# Designing a minibinder for the cold shock protein ScoF

The target is ScoF, a cold shock protein from Streptomyces coelicolor. Its binding site is a set of strands carrying exposed aromatic side chains, bordered by loops that bear lysines.

Target sequence: MASGTVKWFNSEKGFGFIAQDGGGPDVFAHYSNINAQGYRELQEGQAVTFDITQGQKGPQAENITPA

Starting binder, a helical design of 94 residues: HLSKKERKRRIRELKKDIKVLVKFYRDVYKLVKADAKKRRKAGLKPLPKSHLKSIRKYRLLLKKIDDYSVDEAKEIISEFADKLWETSEAVESQ

This is the structural model for those sequences.
């Protein structure tokens, strides 16, 4: 489990990036991986927790949860 | 309105995000090429060439990122990510 702050998020397209707490590269975020009721979007500056997974799409944030 | 200095700082930060997406692009490109080989050997049609064409278009547009406003850059990055995601999904479906 990692934590970070939403760097930016395009709610229309459902993509953005999370800046990791403690440093490291920004992590790609897709709206389908947001654990939230209702509208799946993130706000710039929002604190989140997430898992970083490696897949065919490379490293991305999964189980993105408002903190 | 952003100052010229602040715009340059934000563009530098977006360049870091583009580097992440370029790695994604390289993986998607390999998947599409491998999928085309599999389809050819099975006597099937390849995925439409428009997938790679669109991805290449957005990658080339992002080489000019210093010419965009921050909002324009974010929109183009989002279009690139959207097409990469769409293409990766198409390769994964049977």
């Amino acid at each position: 489990m990692a934590s970070g702050t939403v760097k930016w998020f395009n709610s229309e397209k459902g993509f953005g990036f999370i800046a990791q707490d403690g440093g490291g590269p920004d992590v790609f975020a897709h709206y389908s991986n947001i654990n939230a009721q209702g509208y799946r979007e993130l706000q710039e500056g929002q604190a989140v927790t997430f898992d970083i997974t490696q897949g065919q799409k490379g490293p991305q944030a999964e189980n993105i949860t408002p903190a | 309105h952003l100052s010229k200095k602040e715009r340059k700082r934000r563009i530098r930060e977006l360049k870091k995000d583009i580097k992440v997406l370029v790695k994604f692009y390289r993986d998607v490109y390999k998947l599409v090429k491998a999928d085309a080989k599999k389809r050819r050997k099975a006597g099937l049609k390849p995925l439409p060439k428009s997938h790679l064409k669109s991805i290449r278009k957005y990658r080339l547009l992002l080489k000019k990122i210093d010419d965009y406003s921050v909002d324009e850059a974010k929109e183009i990055i989002s279009e690139f990510a959207d097409k990469l995601w769409e293409t990766s999904e198409a390769v994964e479906s049977q």

On ScoF, the strands present W8, F15, F17, F28 and H30, along with K7, N10, G58 and P59. The loops supply K13, D26, Q56 and K57. The binder meets this surface with helices 1 and 3.

Every structure and binding outcome here comes from computation, and none from experiment. Each mutant is compared with the parent sequence, meaning the best design so far, and its changes are kept only if it does better.

## Helix 3 and the edge of the aromatic patch

Binder E79 forms a salt bridge with target K13. How would you describe the impact of E79D on binding?

Negligible, the prediction suggests, so E79 stays. The shorter aspartate still reaches target K13, and either acid appears able to serve here.

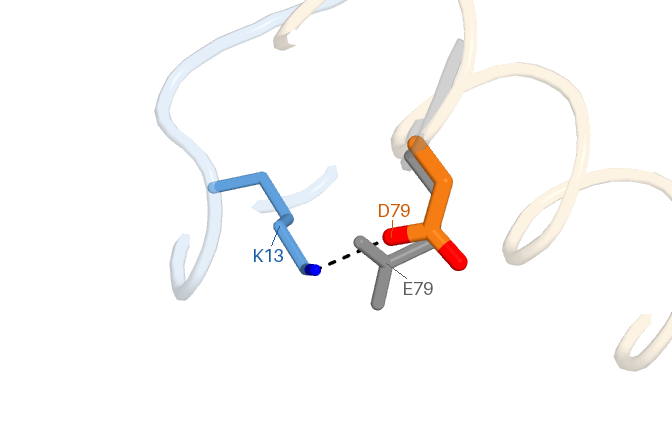
E79D beside target K13, with the old side chain in gray, the new one in orange and the target in blue. Each close-up shows one of several predicted models, with close polar atoms joined by dashes; some don't hold up in repeat predictions, and the text doesn't count them.

Binder D27 only grazes target Q56 and G58, while binder S78 hydrogen-bonds to target N10 and rests against K13. I need a binder at least as good as the parent sequence. Does D27N/S78V clear that bar?

Yes, it is predicted to surpass it, and both changes are kept. N27 lies against target K57 and hydrogen-bonds to its backbone. V78 gives up the serine's hydrogen bond but contacts target W8, N10 and K13. An amide can donate a hydrogen bond where a carboxylate cannot, which may help, but this mutant does not separate the two changes.

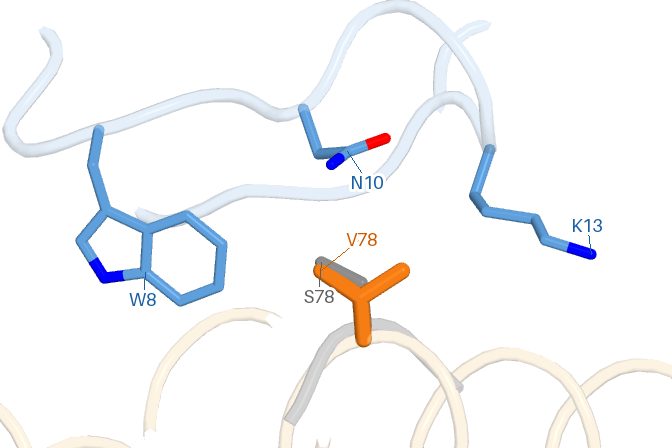
S78V with target W8, N10 and K13.

Binder V78 now touches target W8, N10 and K13, and binder S88 hydrogen-bonds to target K57. True or false: V78A/S88I would outperform the parent sequence?

False, it is expected to underperform, and it is discarded. A78 no longer reaches target W8, and I88 touches target K57 without a hydrogen bond. Either change, or their combination, could be responsible.

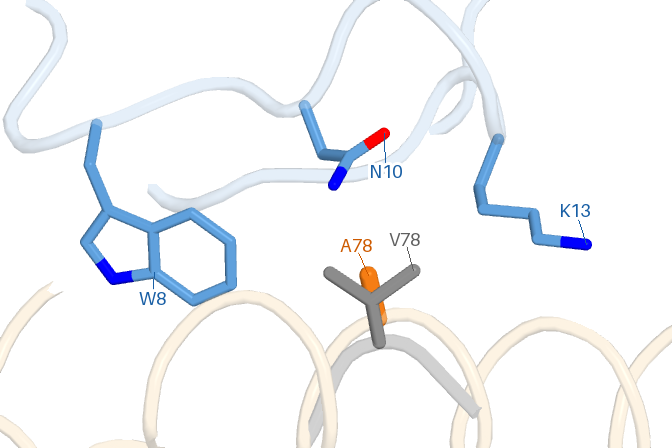
V78A with target W8, N10 and K13.

## Around target F28 and K57

Binder F24 nestles against target F28, K57, G58 and P59. How would you describe the impact of F24Q?

Most likely negligible, by the prediction, and F24 remains. Q24 keeps only the contact with target K57, so the ring's wider packing seems to add little.

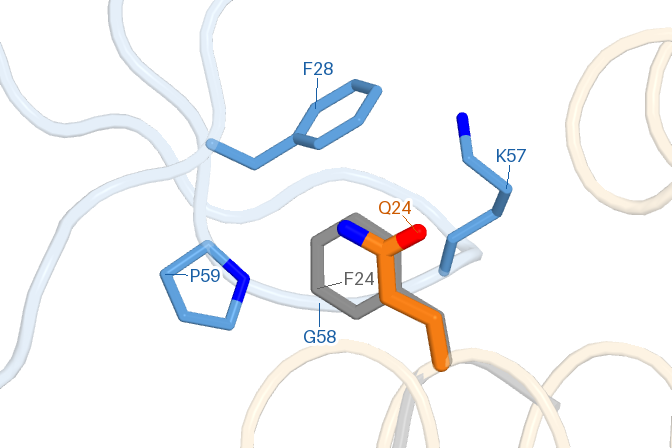
F24Q among target F28, K57, G58 and P59.

Binder W85 spreads across target F15, F28, H30, K57 and Q60. Is W85T at least as good as the parent sequence?

Yes, it is computed to be better, and it becomes the new parent sequence. T85 merely brushes target F28 and K57. Elsewhere, binder E92 gains a contact with target Q56, and binder S88 loses its hydrogen bond to target K57. These contacts do not explain the gain, though the bulky indole may have been an awkward fit.

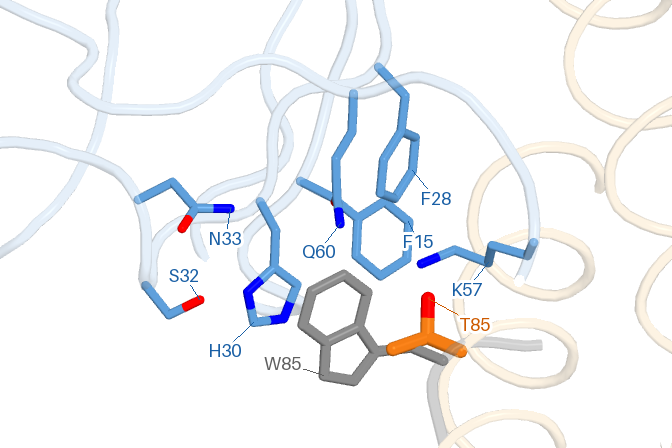
W85T with nearby target residues, including F15, F28, H30, K57 and Q60.

Binder N27 hydrogen-bonds to the backbone of target K57. True or false: N27W would bind better than the parent sequence?

False, its predicted binding is far worse, so N27 stays. W27 leans on target Q56 and K57 but loses the backbone bond, and binder F24 loses touch with target F28 and G58. The large ring probably both removes a useful polar contact and disturbs the local fit.

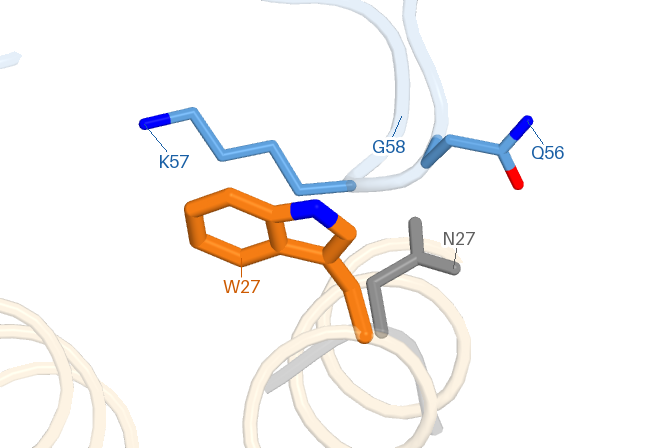
N27W beside target Q56, K57 and G58.

## On either side of target W8

Binder D17 forms a salt bridge with target K7, hydrogen-bonds to target W8, and sits against target F17 and the like-charged D26. What impact would D17Q have on binding?

A negative one, according to the prediction, and D17 is retained. Q17 hydrogen-bonds to target W8 and D26 and removes the close pairing of two acids. However, the salt bridge disappears, as does a backbone hydrogen bond between binder E13 and target K7. Holding that lysine seems to matter more than relieving the repulsion.

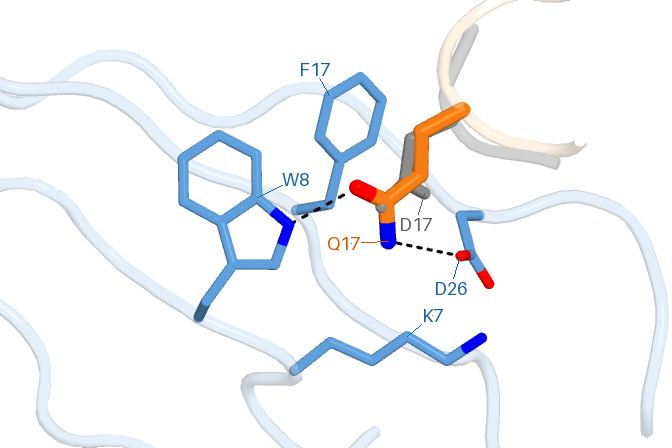
D17Q with target K7, W8, F17 and D26.

Binder V78 rests on target W8, N10 and K13. If I need to at least match the parent sequence, does the reversion V78S clear the bar?

Yes, the two are modelled as about equal, which leaves V78 in place. S78 regains its hydrogen bond to target N10 and touches F15, perhaps offsetting the lost packing. This hints that D27N mattered more in the earlier pair, although the parent sequence has since acquired W85T.

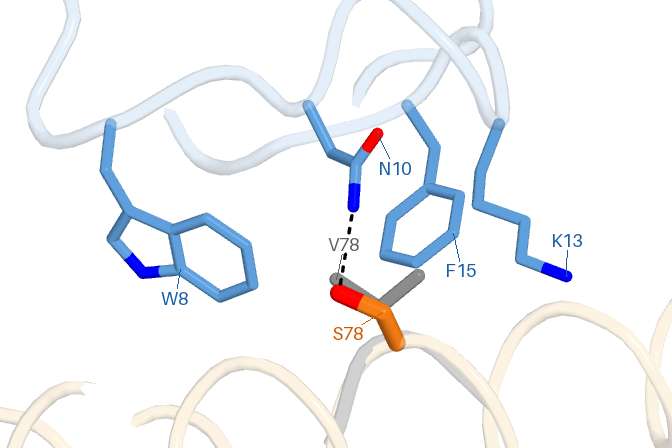
V78S with target W8, N10, K13 and F15.

## Between target K57 and K13

With threonine now at binder position 85, binder F24 still contacts target F28, K57, G58 and P59. True or false: F24Q would outperform this parent sequence?

False, the two are predicted to tie, and F24 is kept. Q24 again touches only target K57, to which binder T85 now hydrogen-bonds. The ring appears dispensable with or without tryptophan at position 85.

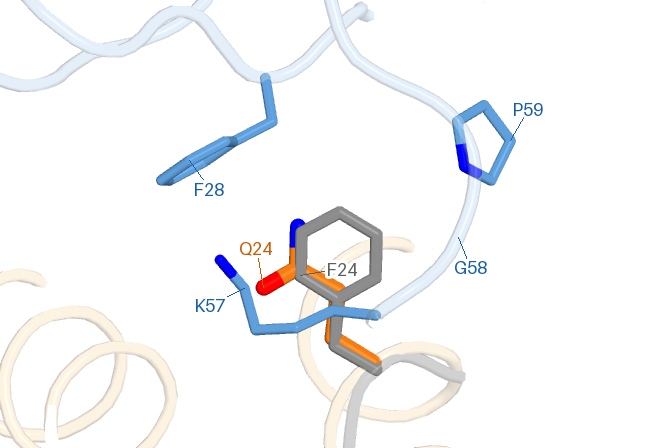
F24Q beside target F28, K57, G58 and P59.

Binder D82 pairs with target K13 and lies against F15, while binder T85 hardly reaches target F28 and K57. How would you describe the impact of D82E/T85D?

Probably negligible, as computed, so neither change is adopted. E82 keeps the salt bridge to target K13 and D85 adds one to target K57, but binder E79 loses its own. Exposed charge pairs often yield little because water competes for them, which may apply here.

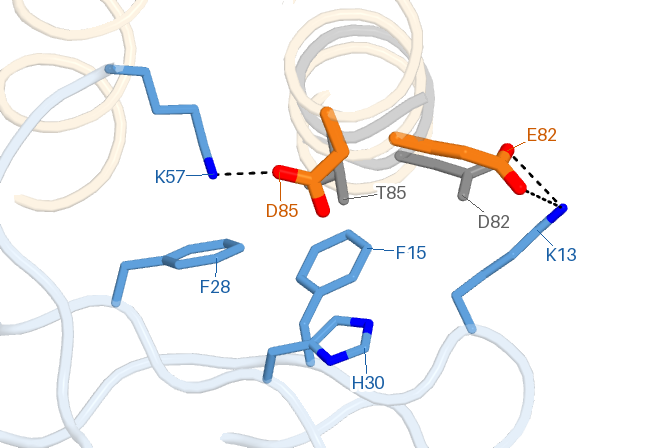
D82E/T85D with target K13, F15, F28, H30 and K57.

Binder H51, on helix 2, makes no lasting contact with ScoF, and binder T85 only skims target F28 and K57. Does H51Y/T85D measure up to the parent sequence?

Yes, it is expected to match it, without replacing it. Y51 also has no stable target contact, and D85 again bridges to target K57. Neither mutant carrying that extra bridge shows a net benefit.

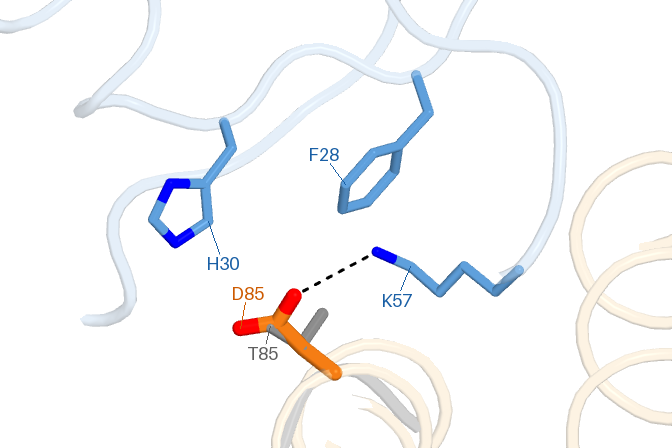
T85D with target F28, H30 and K57.

## Helix 1 across the aromatic strands

Binder D17 engages target K7 and W8 beside F17 and D26, and binder V78 touches target W8, N10 and K13. True or false: D17Y/V78S would outperform the parent sequence?

False, it is predicted to do far worse and is dropped. The binder cannot be placed reliably on ScoF, so its new contacts are unknown. Because V78S alone is tolerated, D17Y is the likely cause: tyrosine removes the charge facing target K7 and may be too large for the space.

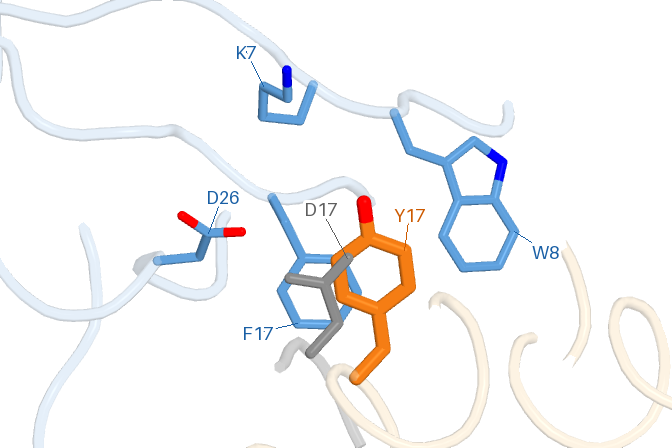
D17Y with target K7, W8, F17 and D26.

Binder L21 lies on target F17 and F28, and binder D82 contacts target K13 and F15. How would L21M/D82S affect binding?

Very little, in the prediction, and the parent sequence stands. M21 reaches the same two rings, while S82 loses the salt bridge and scarcely meets target F15. Binder E75 gains a hydrogen bond to target N10. Methionine seems an adequate substitute and the bridge dispensable, though opposing effects could be cancelling.

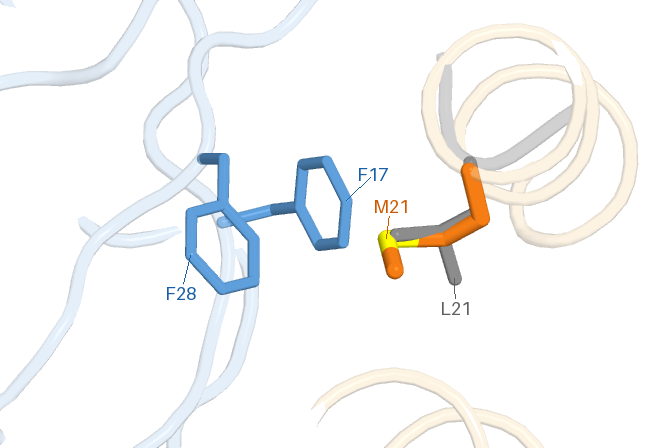
L21M against target F17 and F28.

Binder L14 sits against target W8. I need a binder no worse than the parent sequence. Does L14Y clear that bar?

Yes, its computed binding is better, and the change is kept. Y14 makes only glancing contact with target W8. Binder D82 and S88 gain packing against target K13 and K57 respectively, while binder L21 leaves target F28. The binder may settle a little differently, but the contacts offer no clear explanation.

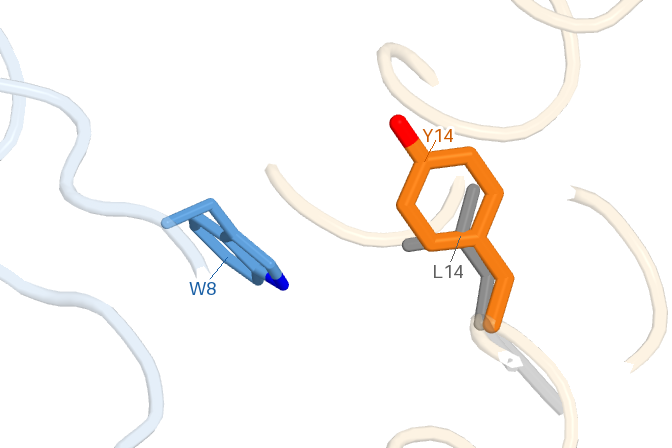
L14Y beside target W8.

## The whole interface

The best design carries L14Y/D27N/S78V/W85T. It is predicted to bind far better than the starting binder, and its interface is modelled with confidence.

Final sequence: HLSKKERKRRIREYKKDIKVLVKFYRNVYKLVKADAKKRRKAGLKPLPKSHLKSIRKYRLLLKKIDDYSVDEAKEIIVEFADKLTETSEAVESQ

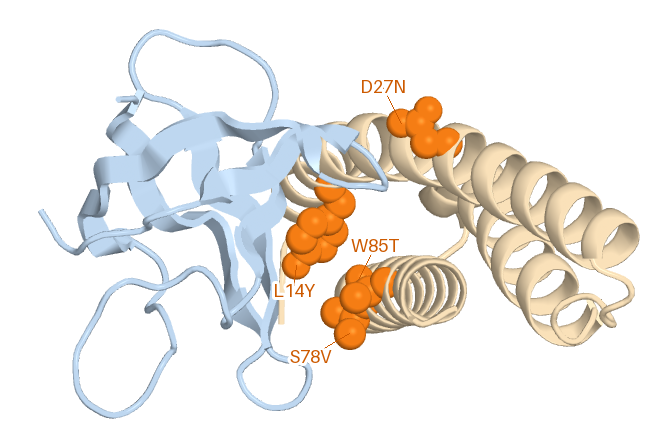
The final complex, with ScoF in pale blue, the binder in pale orange and the side chains that differ from the start as orange spheres.

What does ScoF want from a binder?

The predictions favor two compact polar side chains on helix 1: aspartate at position 17, facing target K7 and W8, and asparagine at 27, bonding to the backbone of target K57. Binder E13 also pairs with target K7. Binder V20, L21, I77 and A81 provide nonpolar cover for target F17, W8 and F15, though of these only position 21 is varied.

They also favor tyrosine over leucine at binder position 14 and a small polar residue over tryptophan at 85. There is latitude elsewhere: phenylalanine or glutamine at 24, valine or serine at 78, and either acid at 79.

The changes to avoid, on these predictions, are replacing the acid at 17, putting a large aromatic ring at 17 or 27, and combining V78A with S88I. Neither an extra salt bridge at the rim nor a broader spread of contacts reliably improves predicted binding.